# Fitting a helical minibinder to a TNase-like protein

An arginine sits in a surface loop of the TNase-like domain-containing protein from Micropruina glycogenica, between an aspartate and a tyrosine. A 75-residue helical minibinder began against this loop and the neighbouring strands. Every complex described here was modelled, so structures and binding outcomes alike are predictions rather than measurements.

Target sequence: MATVRAAIAALAGCLLVTGCQLTSGHPTTTAAAAVELRRPRVVDGDTFDATDADGRRVRVRLIGVDAPEIRHGATPAQCGAVQAQQELRRLLATVASLQMVPDPNSVAVDRYGRRLGYVQIEAGDVALLLLRAGVVEAWGPRGAAAPTRLSDYRAAQQVAQDAGAGSWRTCGTLGR

Starting binder: DDDDDDEDDEELEERFERDADRLYDKYQGARSLAELRAAKREAERLLRRYARNEEMRDKLENIEQAIDEAIERRQ

In silico complex, binder last:
């Protein structure tokens, strides 16, 4: 074990942890797989493009939230759309990489080809940070199991609404 | 008649949306490894059909990846 003492054990006692840290207080079976993404490029307030570990381009849709729609052709942007886009851009501007965590209650991809997940950066859960900034609203699809973080997201939205944070003050209602 | 030969961007997008919806429904409705592999073959066919449109290819590749993951889980 001398070689392992240099790399792993740190002496005095074998480090109890090797490559099997998955079982030492780690997430339940429902949150076992995170995916590293890099080079985020924001599309709108709840959607960004990124690159996965295999070099494949992915479009990520933040699960559990809904941002006001940006301009589409002749349809004007909804109130707060630019603010949501800018806030997501600000949160992702300094990250070298981020983690996308699947939601066990949600499909991996939607019919538009977007990967659905929670996104973690060093500052925390991106969707939660957007909710606290008051630029998105908590959202779950009707007729499907609710995203596992949705109740926490609704609580965060309520706090932001009560405080008049972000677009709640200027728009009253987001997204419509 | 002249619309049949000169598909504009709106008609291309509508055709793609129908094709992508049908693929997605085949994937979501698959209940066996054989059905998942059929969905995979359809995804590959659509990737060839829409090879020149980068955004459409990206969408199909993400659906194809989900099909591959579903196949892996069942093997």
């Amino acid at each position: 074990m001398a070689t392992v003492r240099a790399a792993i054990a740190a002496l005095a006692g074998c480090l109890l942890v090797t490559g099997c840290q998955l079982t030492s207080g780690h997430p339940t079976t429902t949150a076992a797989a995170a995916v590293e993404l890099r080079r985020p490029r924001v599309v709108d307030g709840d959607t960004f493009d990124a690159t996965d570990a295999d070099g494949r381009r992915v479009r990520v849709r933040l699960i559990g939230v809904d941002a006001p729609e940006i301009r589409h052709g002749a349809t004007p942007a909804q109130c707060g759309a630019v603010q949501a886009q800018q806030e997501l851009r600000r949160l992702l501007a300094t990250v070298a990489s981020l983690q996308m965590v699947p939601d066990p209650n949600s499909v991996a991809v939607d019919r538009y080809g977007r990967r659905l997940g929670y996104v973690q950066i060093e500052a925390g859960d991106v969707a939660l940070l957007l909710l606290r900034a008051g630029v998105v609203e908590a959202w779950g699809p009707r007729g499907a199991a609710a995203p596992t973080r949705l109740s926490d997201y609704r609580a965060a939205q309520q706090v932001a609404q009560d405080a008049g944070a972000g677009s709640w003050r200027t728009c009253g209602t987001l997204g419509r | 008649d002249d619309d049949d030969d000169d598909e504009d961007d709106e008609e291309l997008e509508e055709r793609f949306e129908r094709d992508a919806d049908r693929l997605y429904d085949k994937y979501q409705g698959a209940r066996s490894l054989a059905e998942l592999r059929a969905a995979k073959r359809e995804a590959e066919r659509l990737l060839r059909r829409y090879a020149r449109n980068e955004e459409m290819r990206d969408k199909l590749e993400n659906i194809e990846q989900a099909i591959d993951e579903a196949i892996e889980r069942r093997q």

Each trial mutated the running best binder, initially the starting design, and was compared with it.

## Trial 1: Asp21→Ser + Asn62→Asp

Binder Asp21, in helix 1, formed a salt bridge with target Arg111. Asn62, in helix 3, rested against target Gly113 and Arg115. The predicted verdict was a severely impaired binder, and the pair was dropped.

No reliable pose emerged. Serine cannot supply the charge for a salt bridge, and aspartate lacks asparagine's hydrogen-bond donor, so either change could have hurt.

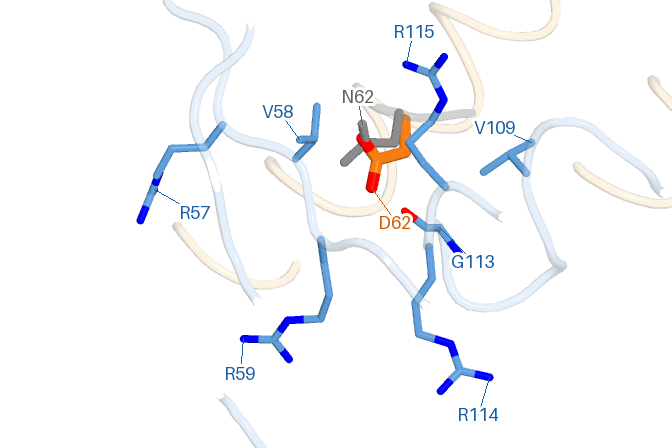
Asn62→Asp overlaid on the earlier pose near target Arg57, Gly113 and Arg115, with the old side chain gray, the new one orange and target residues blue. Here and below, any dashes link polar atoms that lie close in one sampled model; only those that persist from model to model count as bonds in the text.

## Trial 2: Tyr24→Leu + Gln28→Glu

Binder Tyr24, in helix 1, hydrogen-bonded to the backbone of target Val109 and lay against Val109, Asp110 and Arg111. Gln28 only grazed target Val107. Computed affinity fell sharply, and neither mutation was kept.

The variant could not be placed with confidence. Leucine has neither a flat ring nor a hydroxyl, which makes it the likelier culprit, though Glu28 may have contributed.

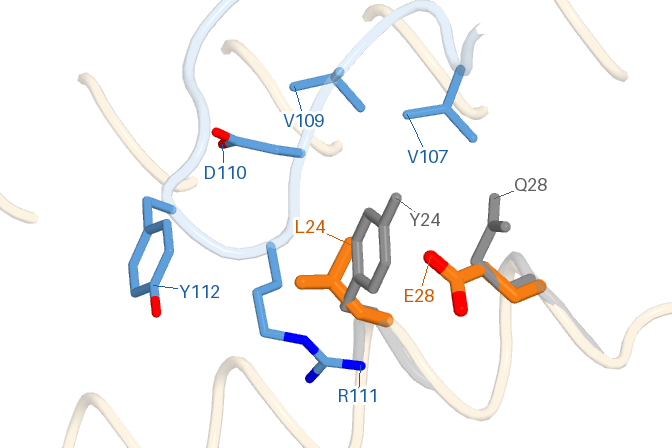
Tyr24→Leu + Gln28→Glu overlaid on the earlier pose, beside target Val107 and Val109 to Tyr112.

## Trial 3: Asp25→Lys + Glu61→Arg

Binder Asp25, in helix 1, also paired with target Arg111, while Glu61 in helix 3 brushed target Arg56. In this variant, predicted binding was weaker than in the running best, which stayed in place.

The pose was uncertain. Both mutations put positive charge near a target arginine, so repulsion is a plausible cause.

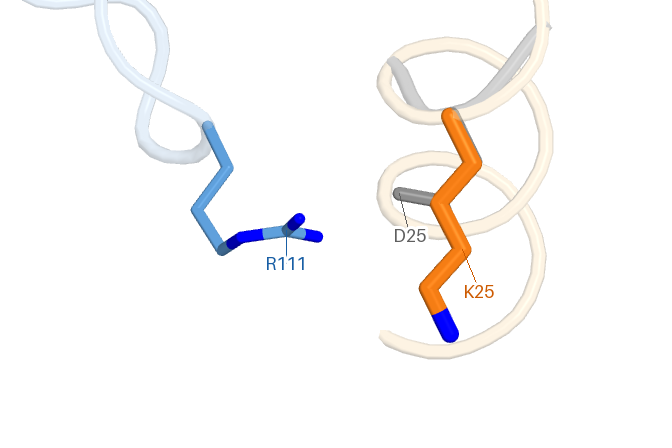
Asp25→Lys overlaid on the earlier pose, beside target Arg111.

## Trial 4: Glu54→Asp + Glu61→Ala

Binder Glu54, in helix 3, leaned on Arg57 in a target strand and formed a salt bridge with it. Glu61 had only its glancing contact with target Arg56. If tested, this variant would be expected to come out about level with the running best. It was not adopted.

Neither new residue kept a steady contact, and binder Asp25 lost its bridge to target Arg111. These interactions were apparently dispensable, perhaps because exposed ion pairs gain little over being surrounded by water.

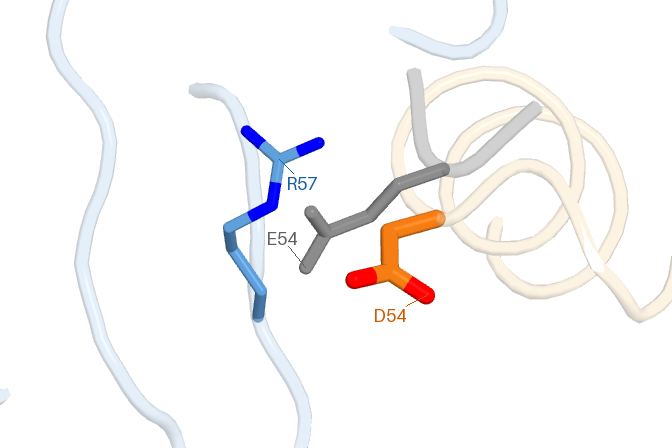
Glu54→Asp beside target Arg57.

## Trial 5: Lys59→Glu + Ala66→Leu

In helix 3, binder Lys59 lay against target Tyr112, and Ala66 touched target Val109. Modelled binding after these mutations was greatly reduced, and both were discarded.

There was no dependable pose to inspect. Glutamate may suit the face of a tyrosine ring less well than a long cationic side chain does, or leucine may have crowded Val109.

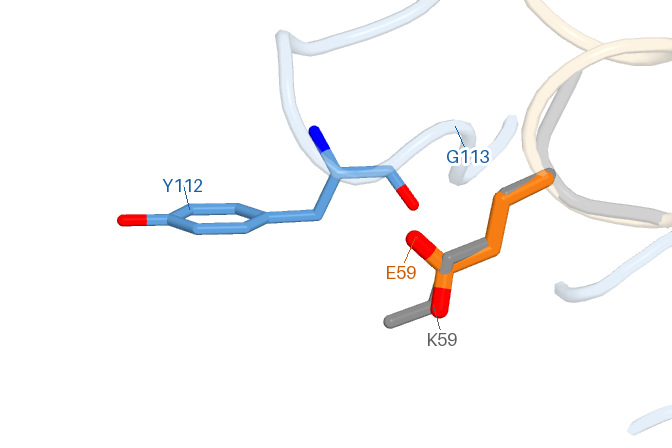
Lys59→Glu overlaid on the earlier pose, near target Tyr112 and Gly113.

## Trial 6: Asp21→Gln + Ile63→Val

Binder Asp21 held its salt bridge to target Arg111, and Ile63 in helix 3 skimmed target Val109, Asp110, Arg111 and Gly113. The computed verdict was an impaired binder, so the starting design remained.

The pose was again doubtful. Like serine, glutamine removed the charge at position 21, although shortening Ile63 could also have loosened the fit under the loop.

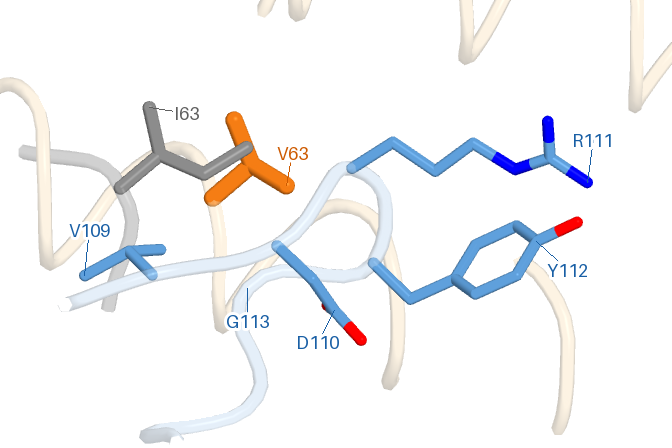
Ile63→Val beside the target loop from Val109 to Gly113.

## Trial 7: Lys59→Arg + Ala66→Val

Binder Lys59 rested on target Tyr112, and the small Ala66 reached only target Val109. Predicted affinity went up, and this variant became the running best.

Arg59 stayed on Tyr112 and added a hydrogen bond to the backbone of target Arg111. Val66 spread across target Ala108, Val109 and Arg115. Arginine's flat, donor-rich tip can lie on a ring while reaching a carbonyl, and valine may fill a space that leucine would overfill. The credit cannot be divided between them.

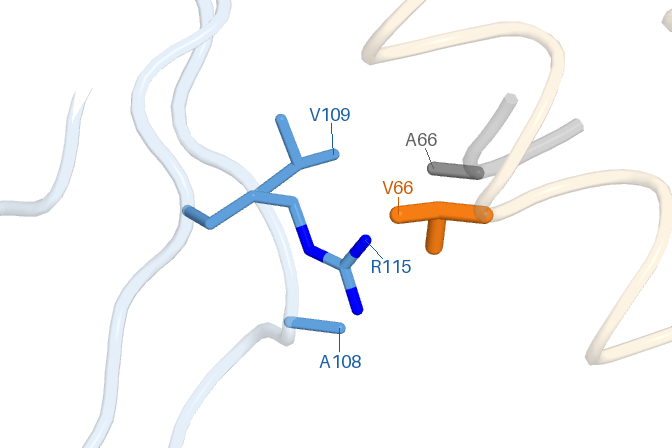
Ala66→Val among target Ala108, Val109 and Arg115.

## Trial 8: Asp25→Lys + Asp58→Ser

Binder Asp25 formed a salt bridge with target Arg111, as Asp58 in helix 3 did with target Arg57. The modelled association was weaker than in the running best, and the pair was set aside.

Lys25 found no steady partner, and Ser58 hardly reached Arg57. Binder Asn62 gained a hydrogen bond to the backbone of target Gly113, but that seemingly did not offset losing negative charge opposite an arginine-rich surface.

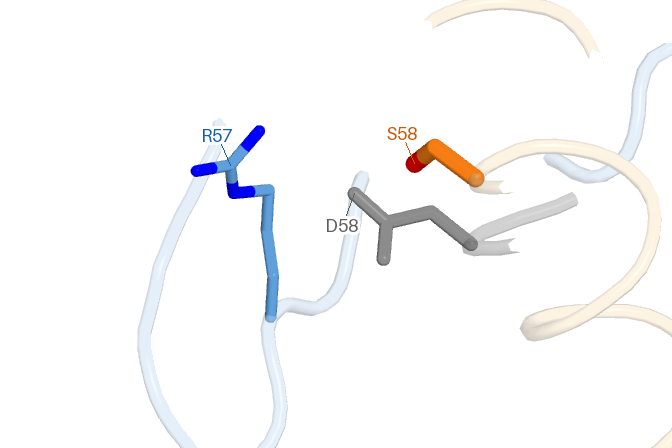
Asp58→Ser beside target Arg57.

## Trial 9: Arg59→Pro + Val66→Thr

Binder Arg59 engaged target Tyr112 and the Arg111 backbone, while Val66 covered target Ala108, Val109 and Arg115. In a test, this variant would be expected to fall behind the running best, so Arg59 and Val66 stayed.

Pro59 lost the hydrogen bond and only grazed target Tyr112 and Gly113. Thr66 kept Val109 and Arg115 but lost Ala108, and binder Ile63 settled against Gly113. Proline can strain a helix, and threonine is more polar than valine, so both may have cost something.

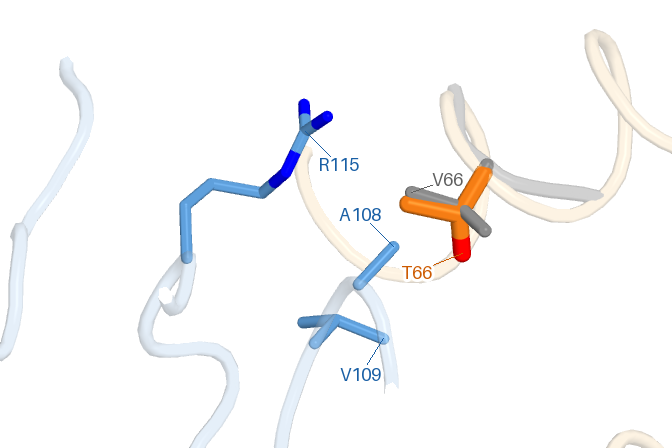
Val66→Thr near target Ala108, Val109 and Arg115, with the old binder overlaid on the new pose.

## Trial 10: Tyr24→Leu + Gln65→Tyr

Binder Tyr24 lay along target Val109 to Arg111, and Gln65 in helix 3 hydrogen-bonded to target Arg115. Predicted binding dropped steeply, and the variant was discarded.

No trustworthy pose was found. Leu24 had now appeared in two large losses with different partners, which pointed toward position 24 without clearing Tyr65.

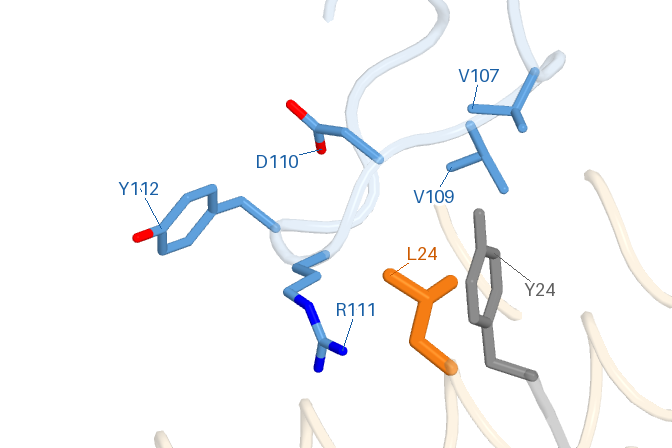
Tyr24→Leu beside target Val107 and Val109 to Tyr112.

## Trial 11: Tyr24→His

This mutation alone replaced the binder ring that lay on the target loop and bonded to its Val109 backbone. The verdict from the prediction was a much poorer binder, and tyrosine stayed.

The pose was unreliable, but the loss could be assigned to position 24. Histidine is aromatic and can form hydrogen bonds, yet it is probably too short to cover the loop and reach the same backbone group.

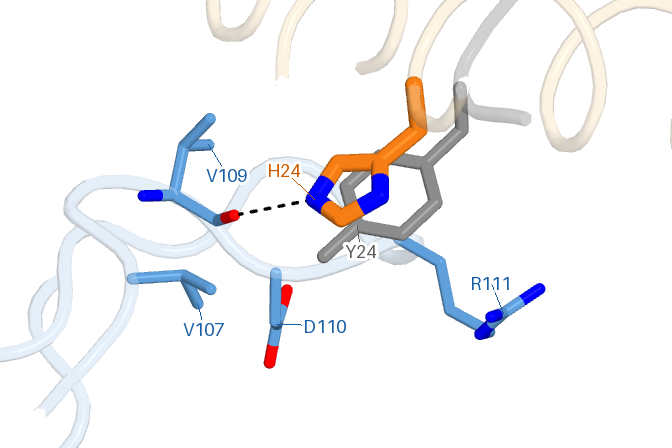
Tyr24→His beside target Val107, Val109, Asp110 and Arg111.

## Trial 12: Gln65→Arg + Ala70→Glu

Binder Gln65 hydrogen-bonded to target Arg115, while Ala70, further along helix 3, had no steady target contact. Computed affinity rose, and both mutations joined the running best.

Arg65 sat close to the like-charged target Arg56, and Glu70 made no lasting contact. Binder Asn62 gained the hydrogen bond to the target Gly113 backbone also seen in trial 8. That bond may have helped, but the contacts do not readily explain the gain.

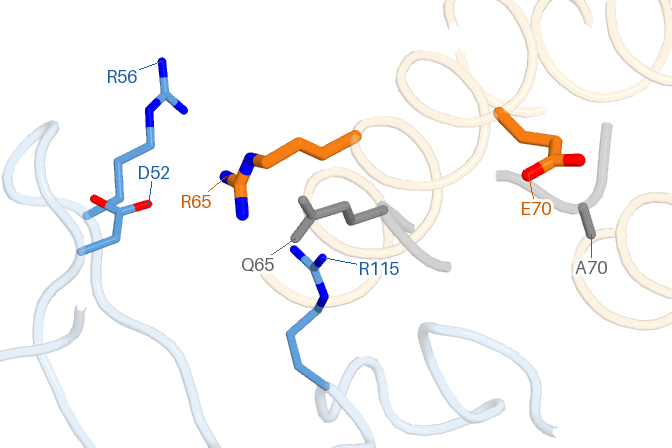
Gln65→Arg + Ala70→Glu, with target Asp52, Arg56 and Arg115.

## Trial 13: Tyr24→Asn + Arg74→Tyr

Binder Tyr24 gripped target Val109 to Arg111, whereas Arg74, at the end of helix 3, had no steady partner. Predicted binding was weaker than in the running best, and neither mutation was retained.

The pose shifted. Asn24 touched only target Arg111, and binder Asp25 lost its salt bridge there. Tyr74 lay along target Pro27, Thr28 and Thr29, hydrogen-bonding to the Pro27 backbone. Binder Tyr27 met target Val107 and Val109 and bonded to the Ala108 backbone. These new contacts may have partly compensated for the missing ring.

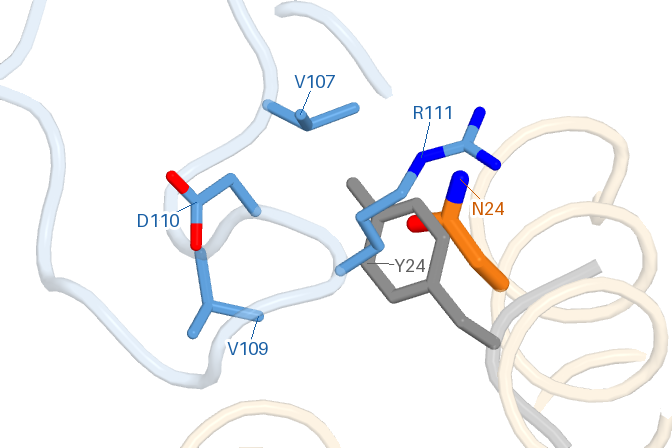
Tyr24→Asn beside target Val107, Val109, Asp110 and Arg111.

## Trial 14: Tyr24→Lys

Binder Tyr24, with its loop packing and its bond to the target Val109 backbone, was again changed alone. If tested, the variant would be expected to trail far behind the running best. It was dropped.

No convincing pose emerged. Lysine has length but no ring, and its charge would lie near target Arg111. As with the other replacements, the likely problem was losing a rigid surface and a well-placed hydroxyl together.

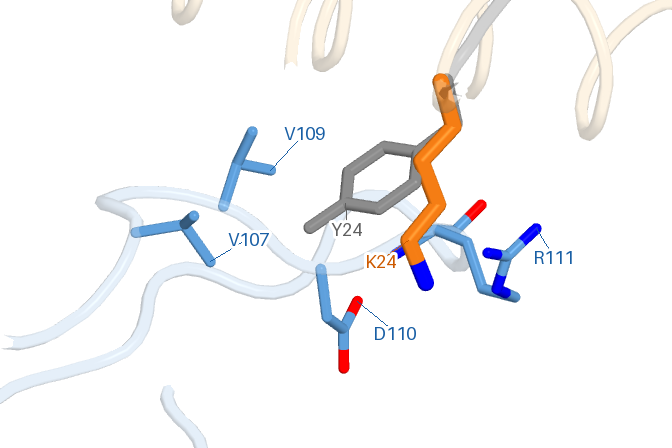
Tyr24→Lys overlaid on the earlier pose, beside target Val107, Val109, Asp110 and Arg111.

## Trial 15: Ala43→Leu

Binder Ala43, in helix 2, had no steady contact with the target. Predicted binding after this mutation improved, and the variant became the running best.

Leu43 made no steady target contact either, so the interface does not explain the result. A larger hydrophobic side chain might brace the binder's helices against one another.

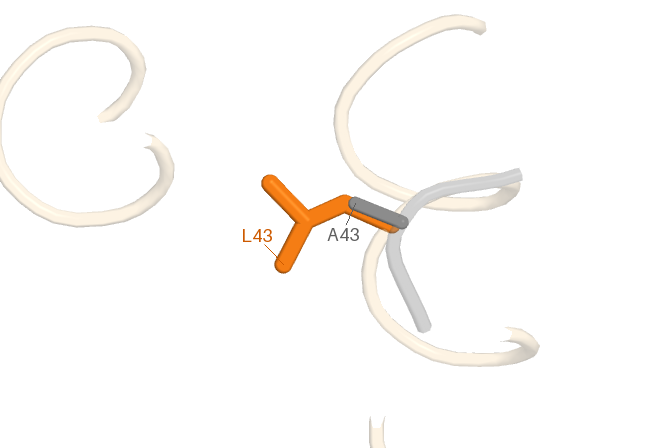
Ala43→Leu, with no target residue close enough to be drawn.

## The final design

The overall best came from trial 15 and carried Ala43→Leu + Lys59→Arg + Gln65→Arg + Ala66→Val + Ala70→Glu. It was predicted to bind far better than the starting design, with a confidently modelled interface.

Final binder: DDDDDDEDDEELEERFERDADRLYDKYQGARSLAELRAAKRELERLLRRYARNEEMRDRLENIERVIDEEIERRQ

In this complex, binder Arg65 lay against target Arg56 despite their shared charge and hydrogen-bonded to the Arg57 backbone. Binder Arg73 rested on target Thr29.

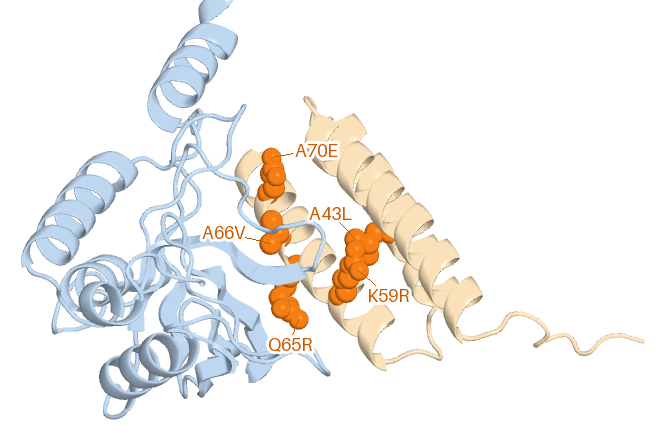
The whole final complex, with the target pale blue, the binder pale orange and side chains that differ from the start as orange spheres.

## What this target wants

The predictions favor a binder that holds the target loop from Val109 to Gly113 by both its side chains and its backbone. The clearest requirement is tyrosine at binder position 24, lying along the loop and bonding to the Val109 backbone.

Around it, the favored design has Arg59 on target Tyr112 and the Arg111 backbone, Asn62 bonding to target Gly113, and a compact, hydrophobic Val66 against target Val109 and Arg115. The acidic Asp21 and Glu69 meet target Arg111 and Arg115, respectively, while Arg65 reaches the target strand at Arg56 and Arg57. Glu54 looked expendable, and Leu43 helped from outside the interface.

Above all, the predictions argue against replacing Tyr24. With less certainty, because these mutations came in pairs, they also disfavor neutralizing Asp21 or Asp58, lysine at 25, glutamate or proline at 59, and leucine or threonine at 66.